The target is an anti-sigma-factor antagonist from Streptomyces.

Target sequence: MDLHGDRAAIRLTGEVDLGTAPGLRRAICACLGQHRPCALDLHLAEVSFCDCTGLNTLLWARLEAADAGAALVVRGPLQSGVARLLSVTGTDTVLGPLAA

Starting antibody Fv, with each chain numbered sequentially: VH: EVQLQESGPSLVKPSQTLSLTCSVTGDSVTNMAWSWIRKFPGNKLEYMGYIFYVGNPVYHPSLKSRISITRDTSKNQYYLQLNSVTTEDTATYYCASRAGNVWGAGTTVTVSS VL: DIVLTQSPATLSVTPGDSVSLSCRASQSISGALHWYQQKSHESPRLLIKYASKLLSGIPSRFSGSGSGTDFTLSINSVETEDFGMYFCQQRQDEISTFGGGTKLEIK

Predicted starting complex, target first:
């Protein structure tokens, strides 16, 4: 987790799924609770796999950041499998337009 | 202004399915995440689950085998089904935004023979 | 499973008193704690987000503090409209949990 002014950044690698989601939720809560950023960047370029649990975690993250007063921004480039999941579920329009 | 209103039966027999509707005005069901929360006699609150604006639900693990939360975007409504109810499911049921800033008035459901 | 323990179960005060309500989490939730008020025959009302962020429209006599496992809701100079139930909620898990509540009642 990196801090640059009022922005925070979390870099994700590997898989976002049932096994990794709790750690990601804890990291996001710690960032929002301790740093109170105006923006939270999630860097997904190194994410090789995301399933429905991972998708729910990204959607959750957007809403929790907004509740804490932060705009969640997803940063790419996305690997093709992840980009396709977001596209076929329609969540790319929701996560993409959330840039502050 | 977002408003939520619960509707459904006030009495359900054991082993039946409890079905409730939450009607949303002032926003689309697909723009936020919407929750079902219940309050038992004795003032205990339980977060039953929620549904995201893209249609994915999330359920309390203890309820997963008998709960369903769904939505109808054309009617701006979301729904709770709770199967195989017992007297322990007697509670006041609320729909609420997941953020917790908007709640319905609640509907009391009694499960009794 | 994150368990929230609220204490005391009941707090009896006279209007004008200042009070503190406790919520303890069974494991760290950082600042991911909300506070609600529920008066008789009403729906819950969100007062405070993320331990200390007061919602617009909530009187400034309400404040929240804490991080990690120990959280406090404070009411400076209780008013008659403040009596009722107070619940904490953790937001770190995918499905949140509530504390058992504290009843604030008139002495």

All structures and effects on binding described here are computational calls, made from predicted interfaces rather than measurements.

The first candidate combines heavy-chain Y53E and A99T and is predicted to stabilize the complex. In CDR-H2, Tyr53 lay against the target's Leu59, Arg62, Leu63 and Val94 and hydrogen-bonded to Arg62. Glu53 trades that broad contact for a salt bridge to the arginine. In CDR-H3, Thr99 rests against target Asp67, which the smaller alanine only grazed. Light-chain Lys49 also gains a salt bridge to Asp67, and light-chain Arg91 a backbone hydrogen bond with target Trp60. The credit cannot be divided between the edits, and both enter the working design.

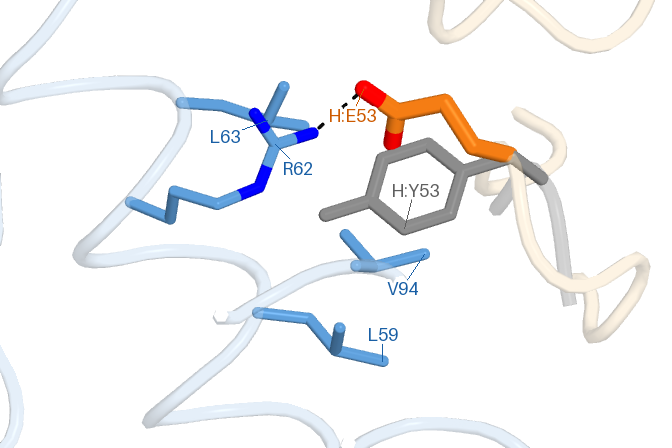
Heavy-chain Y53E, with the old side chain in gray, the new one in orange, and target Leu59, Arg62, Leu63 and Val94 in blue. Dashes in these pictures mark polar contacts in a single prediction; the discussion ignores those that don't recur across predictions.

Light-chain S52T, in CDR-L2, leaves predicted stability essentially unchanged. Serine and threonine both offer a hydroxyl, and both hydrogen-bond to Arg36 in a target loop. Light-chain Tyr50 picks up contact with target Asp67 to no evident benefit, so Ser52 stays.

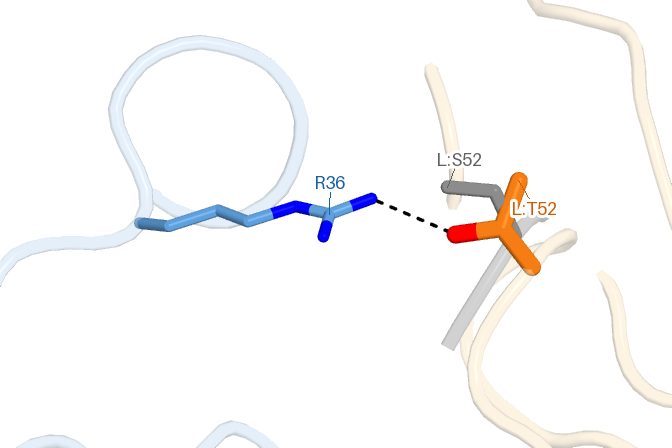
Light-chain S52T beside target Arg36.

Heavy-chain V54Y with light-chain Y50M is also predicted to be neutral, and neither is kept. Tyr54 touches target Val94 just as valine did. In CDR-L2, Met50 preserves the contact with target Leu32 and the backbone hydrogen bond with Arg36, but gives up the tyrosine's contact with Ala68 and its hydrogen bonds to Glu64. The bond between light-chain Arg91 and target Trp60 goes too. Either these interactions count for little or the edits offset each other.

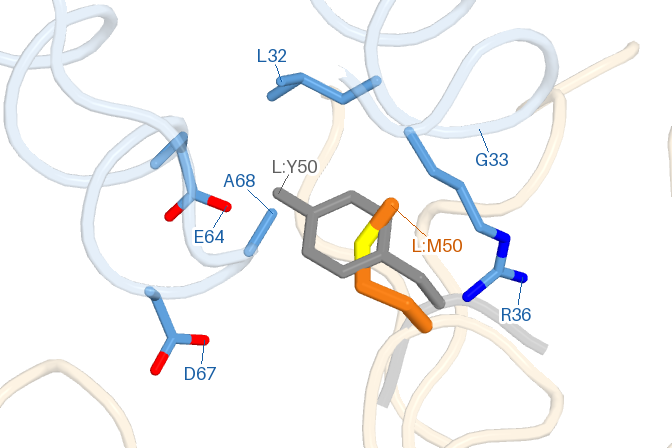
Light-chain Y50M among target Leu32, Gly33, Arg36, Glu64, Asp67 and Ala68.

Pairing heavy-chain V54S and N56L, both in CDR-H2, brings a large predicted loss. Serine only brushes target Leu59 and Val94, whereas valine sat against Val94. Leucine cannot reproduce the hydrogen bond from heavy-chain Asn56 to the target's own Asn56, and finds little nonpolar contact in exchange. The loop probably suffers from losing a hydrophobic contact and a polar one together.

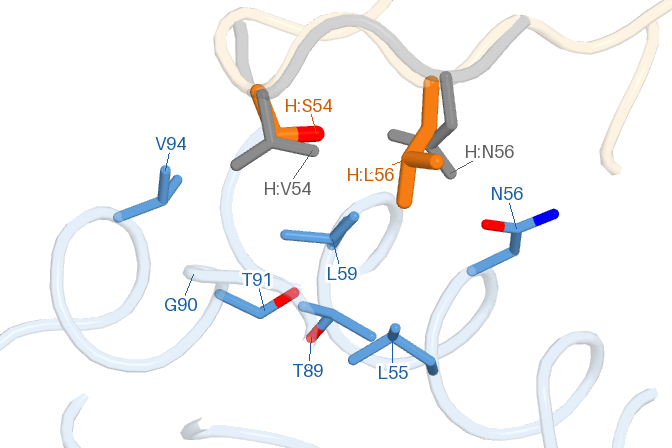
Heavy-chain V54S and N56L near target Leu55, Asn56, Leu59, Thr89, Gly90, Thr91 and Val94.

Heavy-chain N56G with light-chain E94R is predicted to destabilize the complex. Glycine drops the hydrogen bond to target Asn56 and makes no lasting contact. In CDR-L3, Glu94 only skimmed the target, and Arg94 does likewise, though it now places a positive charge near target Arg25. The missing hydrogen bond is shared with the previous candidate and is a plausible cause, but the charge reversal may contribute.

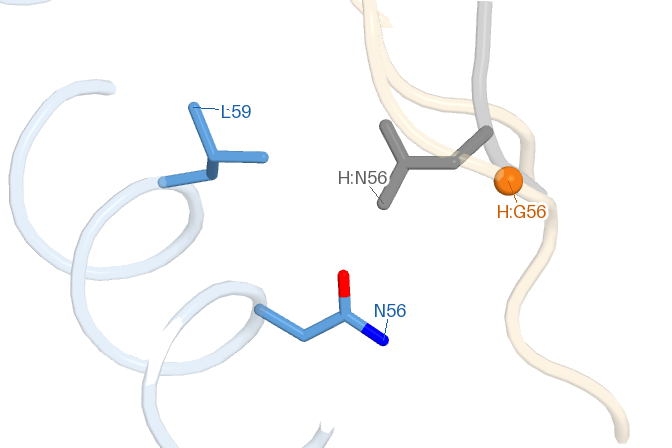
Heavy-chain N56G with target Asn56 and Leu59.

On its own, heavy-chain E53L gives a predicted loss. The salt bridge to target Arg62 disappears, and leucine settles against nothing, despite the hydrophobic residues nearby. This suggests that the position is better used to pair with the arginine, and Glu53 remains.

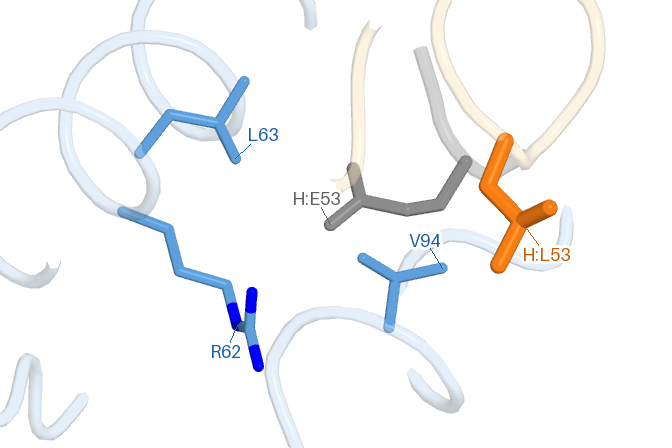
Heavy-chain E53L near target Arg62, Leu63 and Val94.

The candidate carrying heavy-chain F52P and N101H is predicted to destabilize the complex. Phe52, in CDR-H2, covers target Asn56, Leu59, Trp60 and Leu63, a largely hydrophobic helical patch well suited to an aromatic ring. Proline holds none of these contacts, and the hydrogen bond between heavy-chain Asn56 and target Asn56 is lost too. In CDR-H3, His101 hydrogen-bonds to target Asp67, which asparagine hardly reached, and heavy-chain Val54 gains contact with target Leu59. These additions apparently cannot make up for the ring.

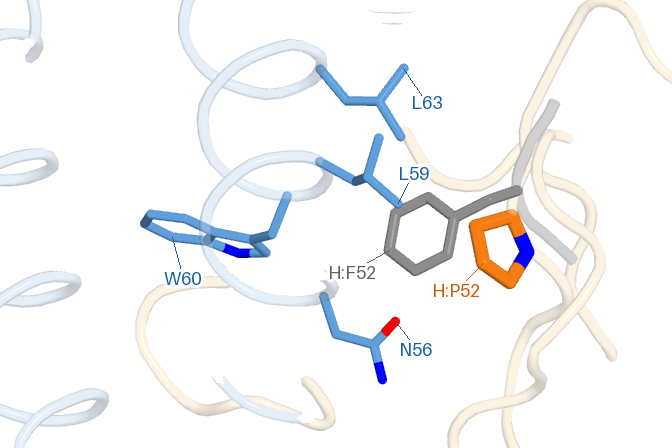
Heavy-chain F52P over target Asn56, Leu59, Trp60 and Leu63.

A predicted loss also follows heavy-chain V54T with light-chain S30R. Thr54 keeps valine's contact with target Val94 and adds Leu59, while Arg30 in CDR-L1 extends serine's contact with target Ala30 to Cys29. The contacts do not explain the result. A hydroxyl against nonpolar side chains could be costly, as could a positive charge near target Arg26, but neither edit is isolated.

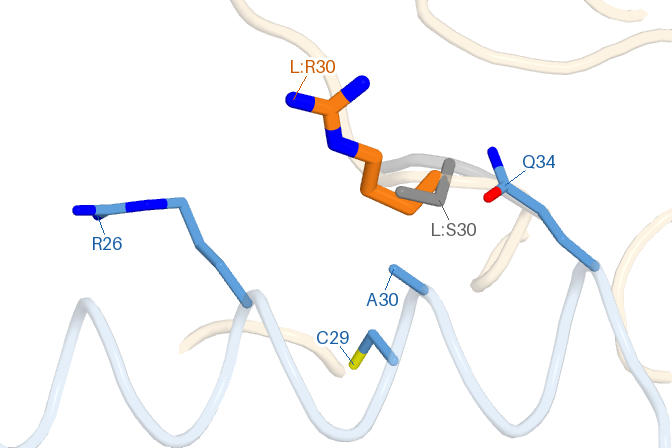
Light-chain S30R near target Arg26, Cys29, Ala30 and Gln34.

Heavy-chain R98I and light-chain Q92L together make no appreciable difference to predicted stability. In CDR-H3, Arg98 lay against target Leu63 and formed a salt bridge with Glu64, while isoleucine just reaches Leu63. In CDR-L3, Leu92 retains glutamine's backbone hydrogen bond with target Arg25 and its contacts with Arg26 and Cys29, and adds packing against Arg25. Around them, heavy-chain Met32, Glu53 and Asn101 gain contacts as light-chain Tyr50 and Arg91 lose some. The Arg98 salt bridge seems replaceable, at least in this combination, but neither edit is adopted.

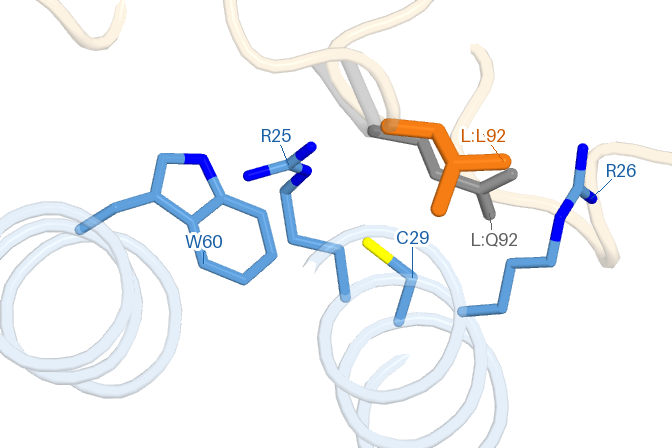
Light-chain Q92L with target Arg25, Arg26, Cys29 and Trp60.

Combining heavy-chain F52Y with light-chain Q92L is predicted to destabilize the complex. Tyr52 holds target Leu59 and Leu63 but lets go of Asn56 and Trp60. Leu92 behaves as before, light-chain Gln27 and Ser28 gain hydrogen bonds with target Arg26, and light-chain Tyr50 loses its bond to the backbone of target Glu64. Since Q92L also appeared in a neutral candidate, the tyrosine is the likelier cause, perhaps because its hydroxyl shifts the ring off part of the patch.

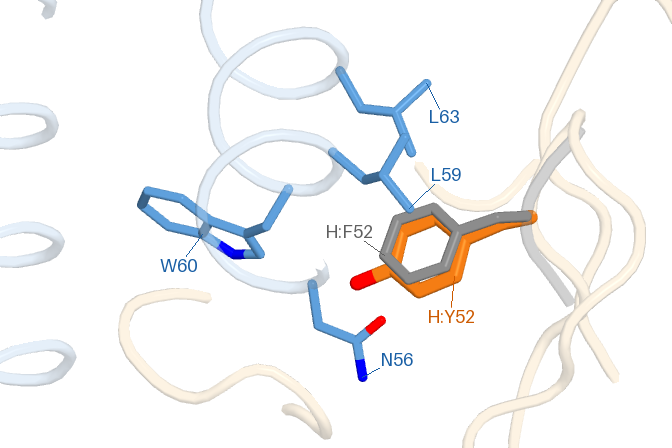
Heavy-chain F52Y against target Asn56, Leu59, Trp60 and Leu63.

With heavy-chain T99D, predicted stability holds about level. Threonine's contact with target Asp67 becomes a close approach of two negative charges, and the hydrogen bonds from light-chain Lys49 to the Asp67 backbone and between light-chain Arg91 and target Trp60 are lost. The contacts would suggest a penalty, so they do not account for this tolerance. Thr99 is retained.

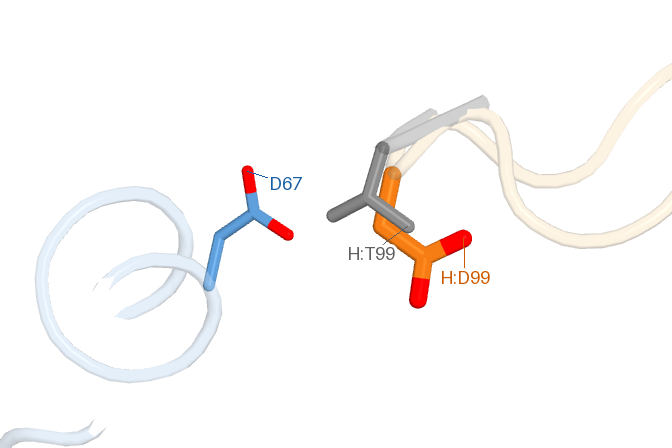
Heavy-chain T99D next to target Asp67.

Light-chain S30G yields neither a predicted gain nor a loss. Glycine gives up most of serine's contact with target Ala30, while light-chain Gln92 gains contact with target Arg25. The serine side chain appears to contribute little, and the working design stands.

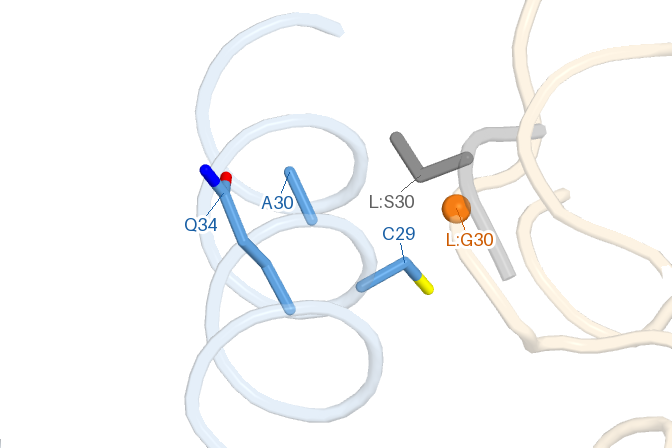
Light-chain S30G near target Cys29, Ala30 and Gln34.

Heavy-chain E53L and V54T together produce a predicted loss. This time Leu53 reaches target Val94, and Thr54 again touches Leu59 and Val94, but the salt bridge to Arg62 is gone. E53L was unfavorable alone, so the added packing evidently fails to rescue it, and little can be concluded about the threonine.

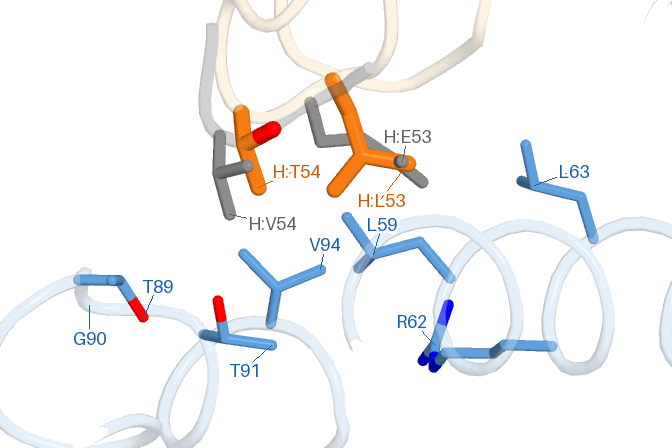
Heavy-chain V54T and E53L among target Leu59, Arg62, Leu63, Thr89, Gly90, Thr91 and Val94.

Heavy-chain F52I is predicted to destabilize the complex severely. Of the phenylalanine's target partners, isoleucine keeps only Asn56, leaving Leu59, Trp60 and Leu63. Heavy-chain Val54 and Asn56 lose their target contacts as well. Hydrophobicity alone is apparently insufficient: the broad, flat ring seems both to cover the patch and to seat the rest of the loop.

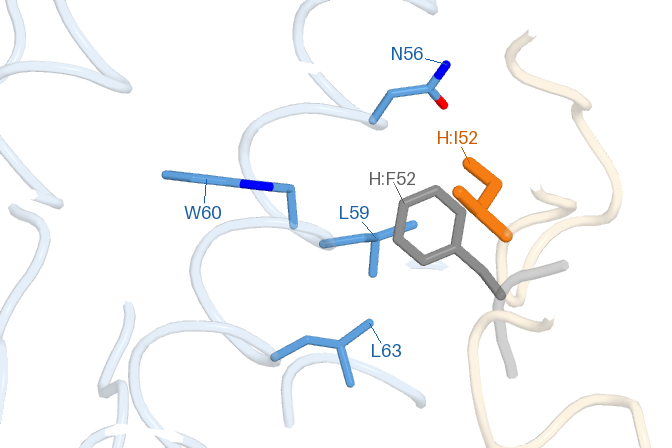
Heavy-chain F52I with target Asn56, Leu59, Trp60 and Leu63.

Heavy-chain R98Y gives a predicted gain. Tyrosine gives up the arginine's salt bridge to target Glu64, but keeps the contact with Leu63, lies against Glu64, and hydrogen-bonds to both Glu64 and Trp60. Light-chain Gln92 gains contact with target Arg25, while light-chain Lys49 loses some packing against Asp67. A ring tipped with a hydroxyl probably suits this boundary between nonpolar and polar surface, combining packing and hydrogen bonds in a way isoleucine could not. Tyr98 joins the working design.

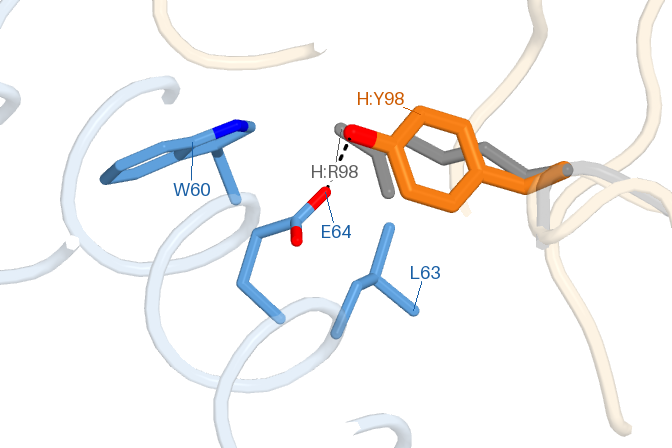
Heavy-chain R98Y beside target Trp60, Leu63 and Glu64.

On this new background, light-chain S52T is again predicted to be neutral. The hydrogen bond to target Arg36 persists and the extra methyl group adds no contact, so serine is kept.

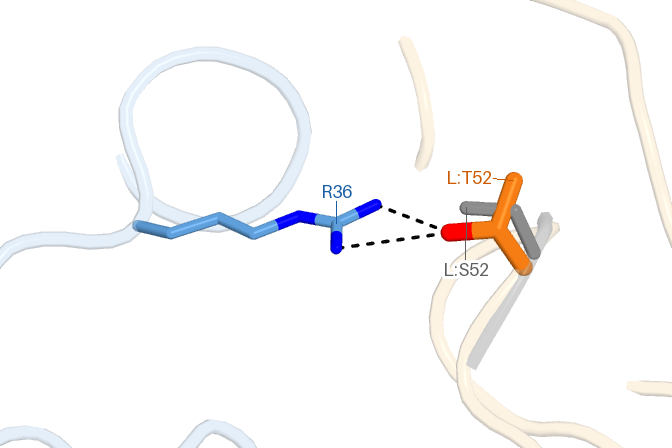
Light-chain S52T and target Arg36.

A large predicted loss comes from heavy-chain F52P alone. Proline again abandons target Asn56, Leu59, Trp60 and Leu63, and light-chain Ser30 slips away from target Gln34. With no accompanying edit, the damage can be assigned to position 52, where proline removes the aromatic surface and may also constrain the backbone.

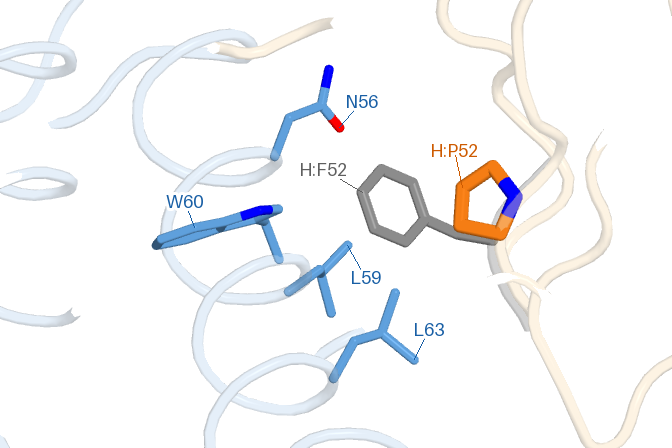
Heavy-chain F52P facing target Asn56, Leu59, Trp60 and Leu63.

Light-chain G31S, in CDR-L1, leaves the complex about as stable in the prediction. Serine rests against target Gly33, which glycine scarcely met. However, heavy-chain Tyr98 loses its hydrogen bond to target Trp60, and light-chain Ser30 and Tyr50 lose contact with target Gln34 and Leu32, respectively. The changes may cancel, and the edit is not kept.

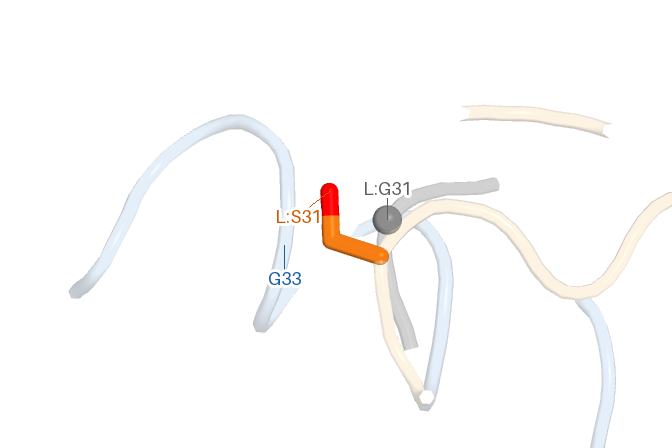
Light-chain G31S against target Gly33.

The best design overall carries heavy-chain Y53E, R98Y and A99T with the original light chain. It shows a large predicted gain over the start, and its interface is modelled with confidence.

Final design: VH: EVQLQESGPSLVKPSQTLSLTCSVTGDSVTNMAWSWIRKFPGNKLEYMGYIFEVGNPVYHPSLKSRISITRDTSKNQYYLQLNSVTTEDTATYYCASYTGNVWGAGTTVTVSS VL: DIVLTQSPATLSVTPGDSVSLSCRASQSISGALHWYQQKSHESPRLLIKYASKLLSGIPSRFSGSGSGTDFTLSINSVETEDFGMYFCQQRQDEISTFGGGTKLEIK

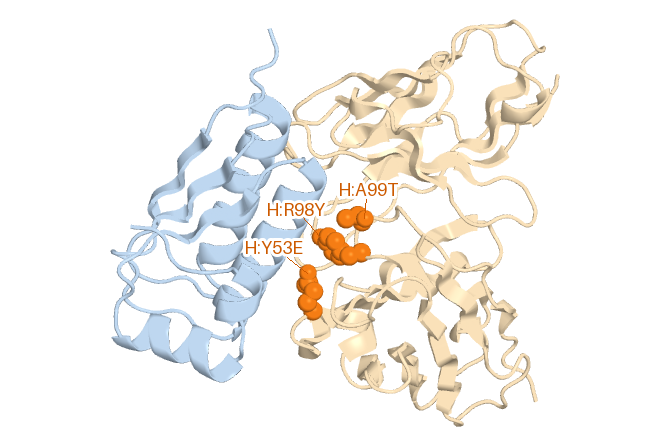
The whole final complex, with the target in pale blue, the binder in pale orange, and side chains that differ from the start as orange spheres.

The predictions favor a binder built around the target's helical surface from Asn56 to Asp67. Above all, they favor phenylalanine at heavy-chain 52 over target Leu59, Trp60 and Leu63. Beside it, they favor an acidic residue at heavy-chain 53 for target Arg62, and tyrosine at heavy-chain 98 to pack on target Leu63 and hydrogen-bond to Trp60 and Glu64. With less certainty, since these were only edited in pairs, heavy-chain 56 prefers asparagine opposite target Asn56, and heavy-chain 54 a hydrophobic side chain against target Val94.

In the model, light-chain Lys49 and Arg91 supply positive charge for the acidic Glu64 and Asp67 of the target, though neither binder residue was varied. Heavy-chain 99 and light-chain 31 and 52 tolerate the small substitutions tried, and light-chain 30 tolerates glycine. The predictions argue against replacing heavy-chain Phe52, probably even with tyrosine, against exchanging the Glu53 salt bridge for hydrophobic contact, and against removing the polar side chain at heavy-chain 56.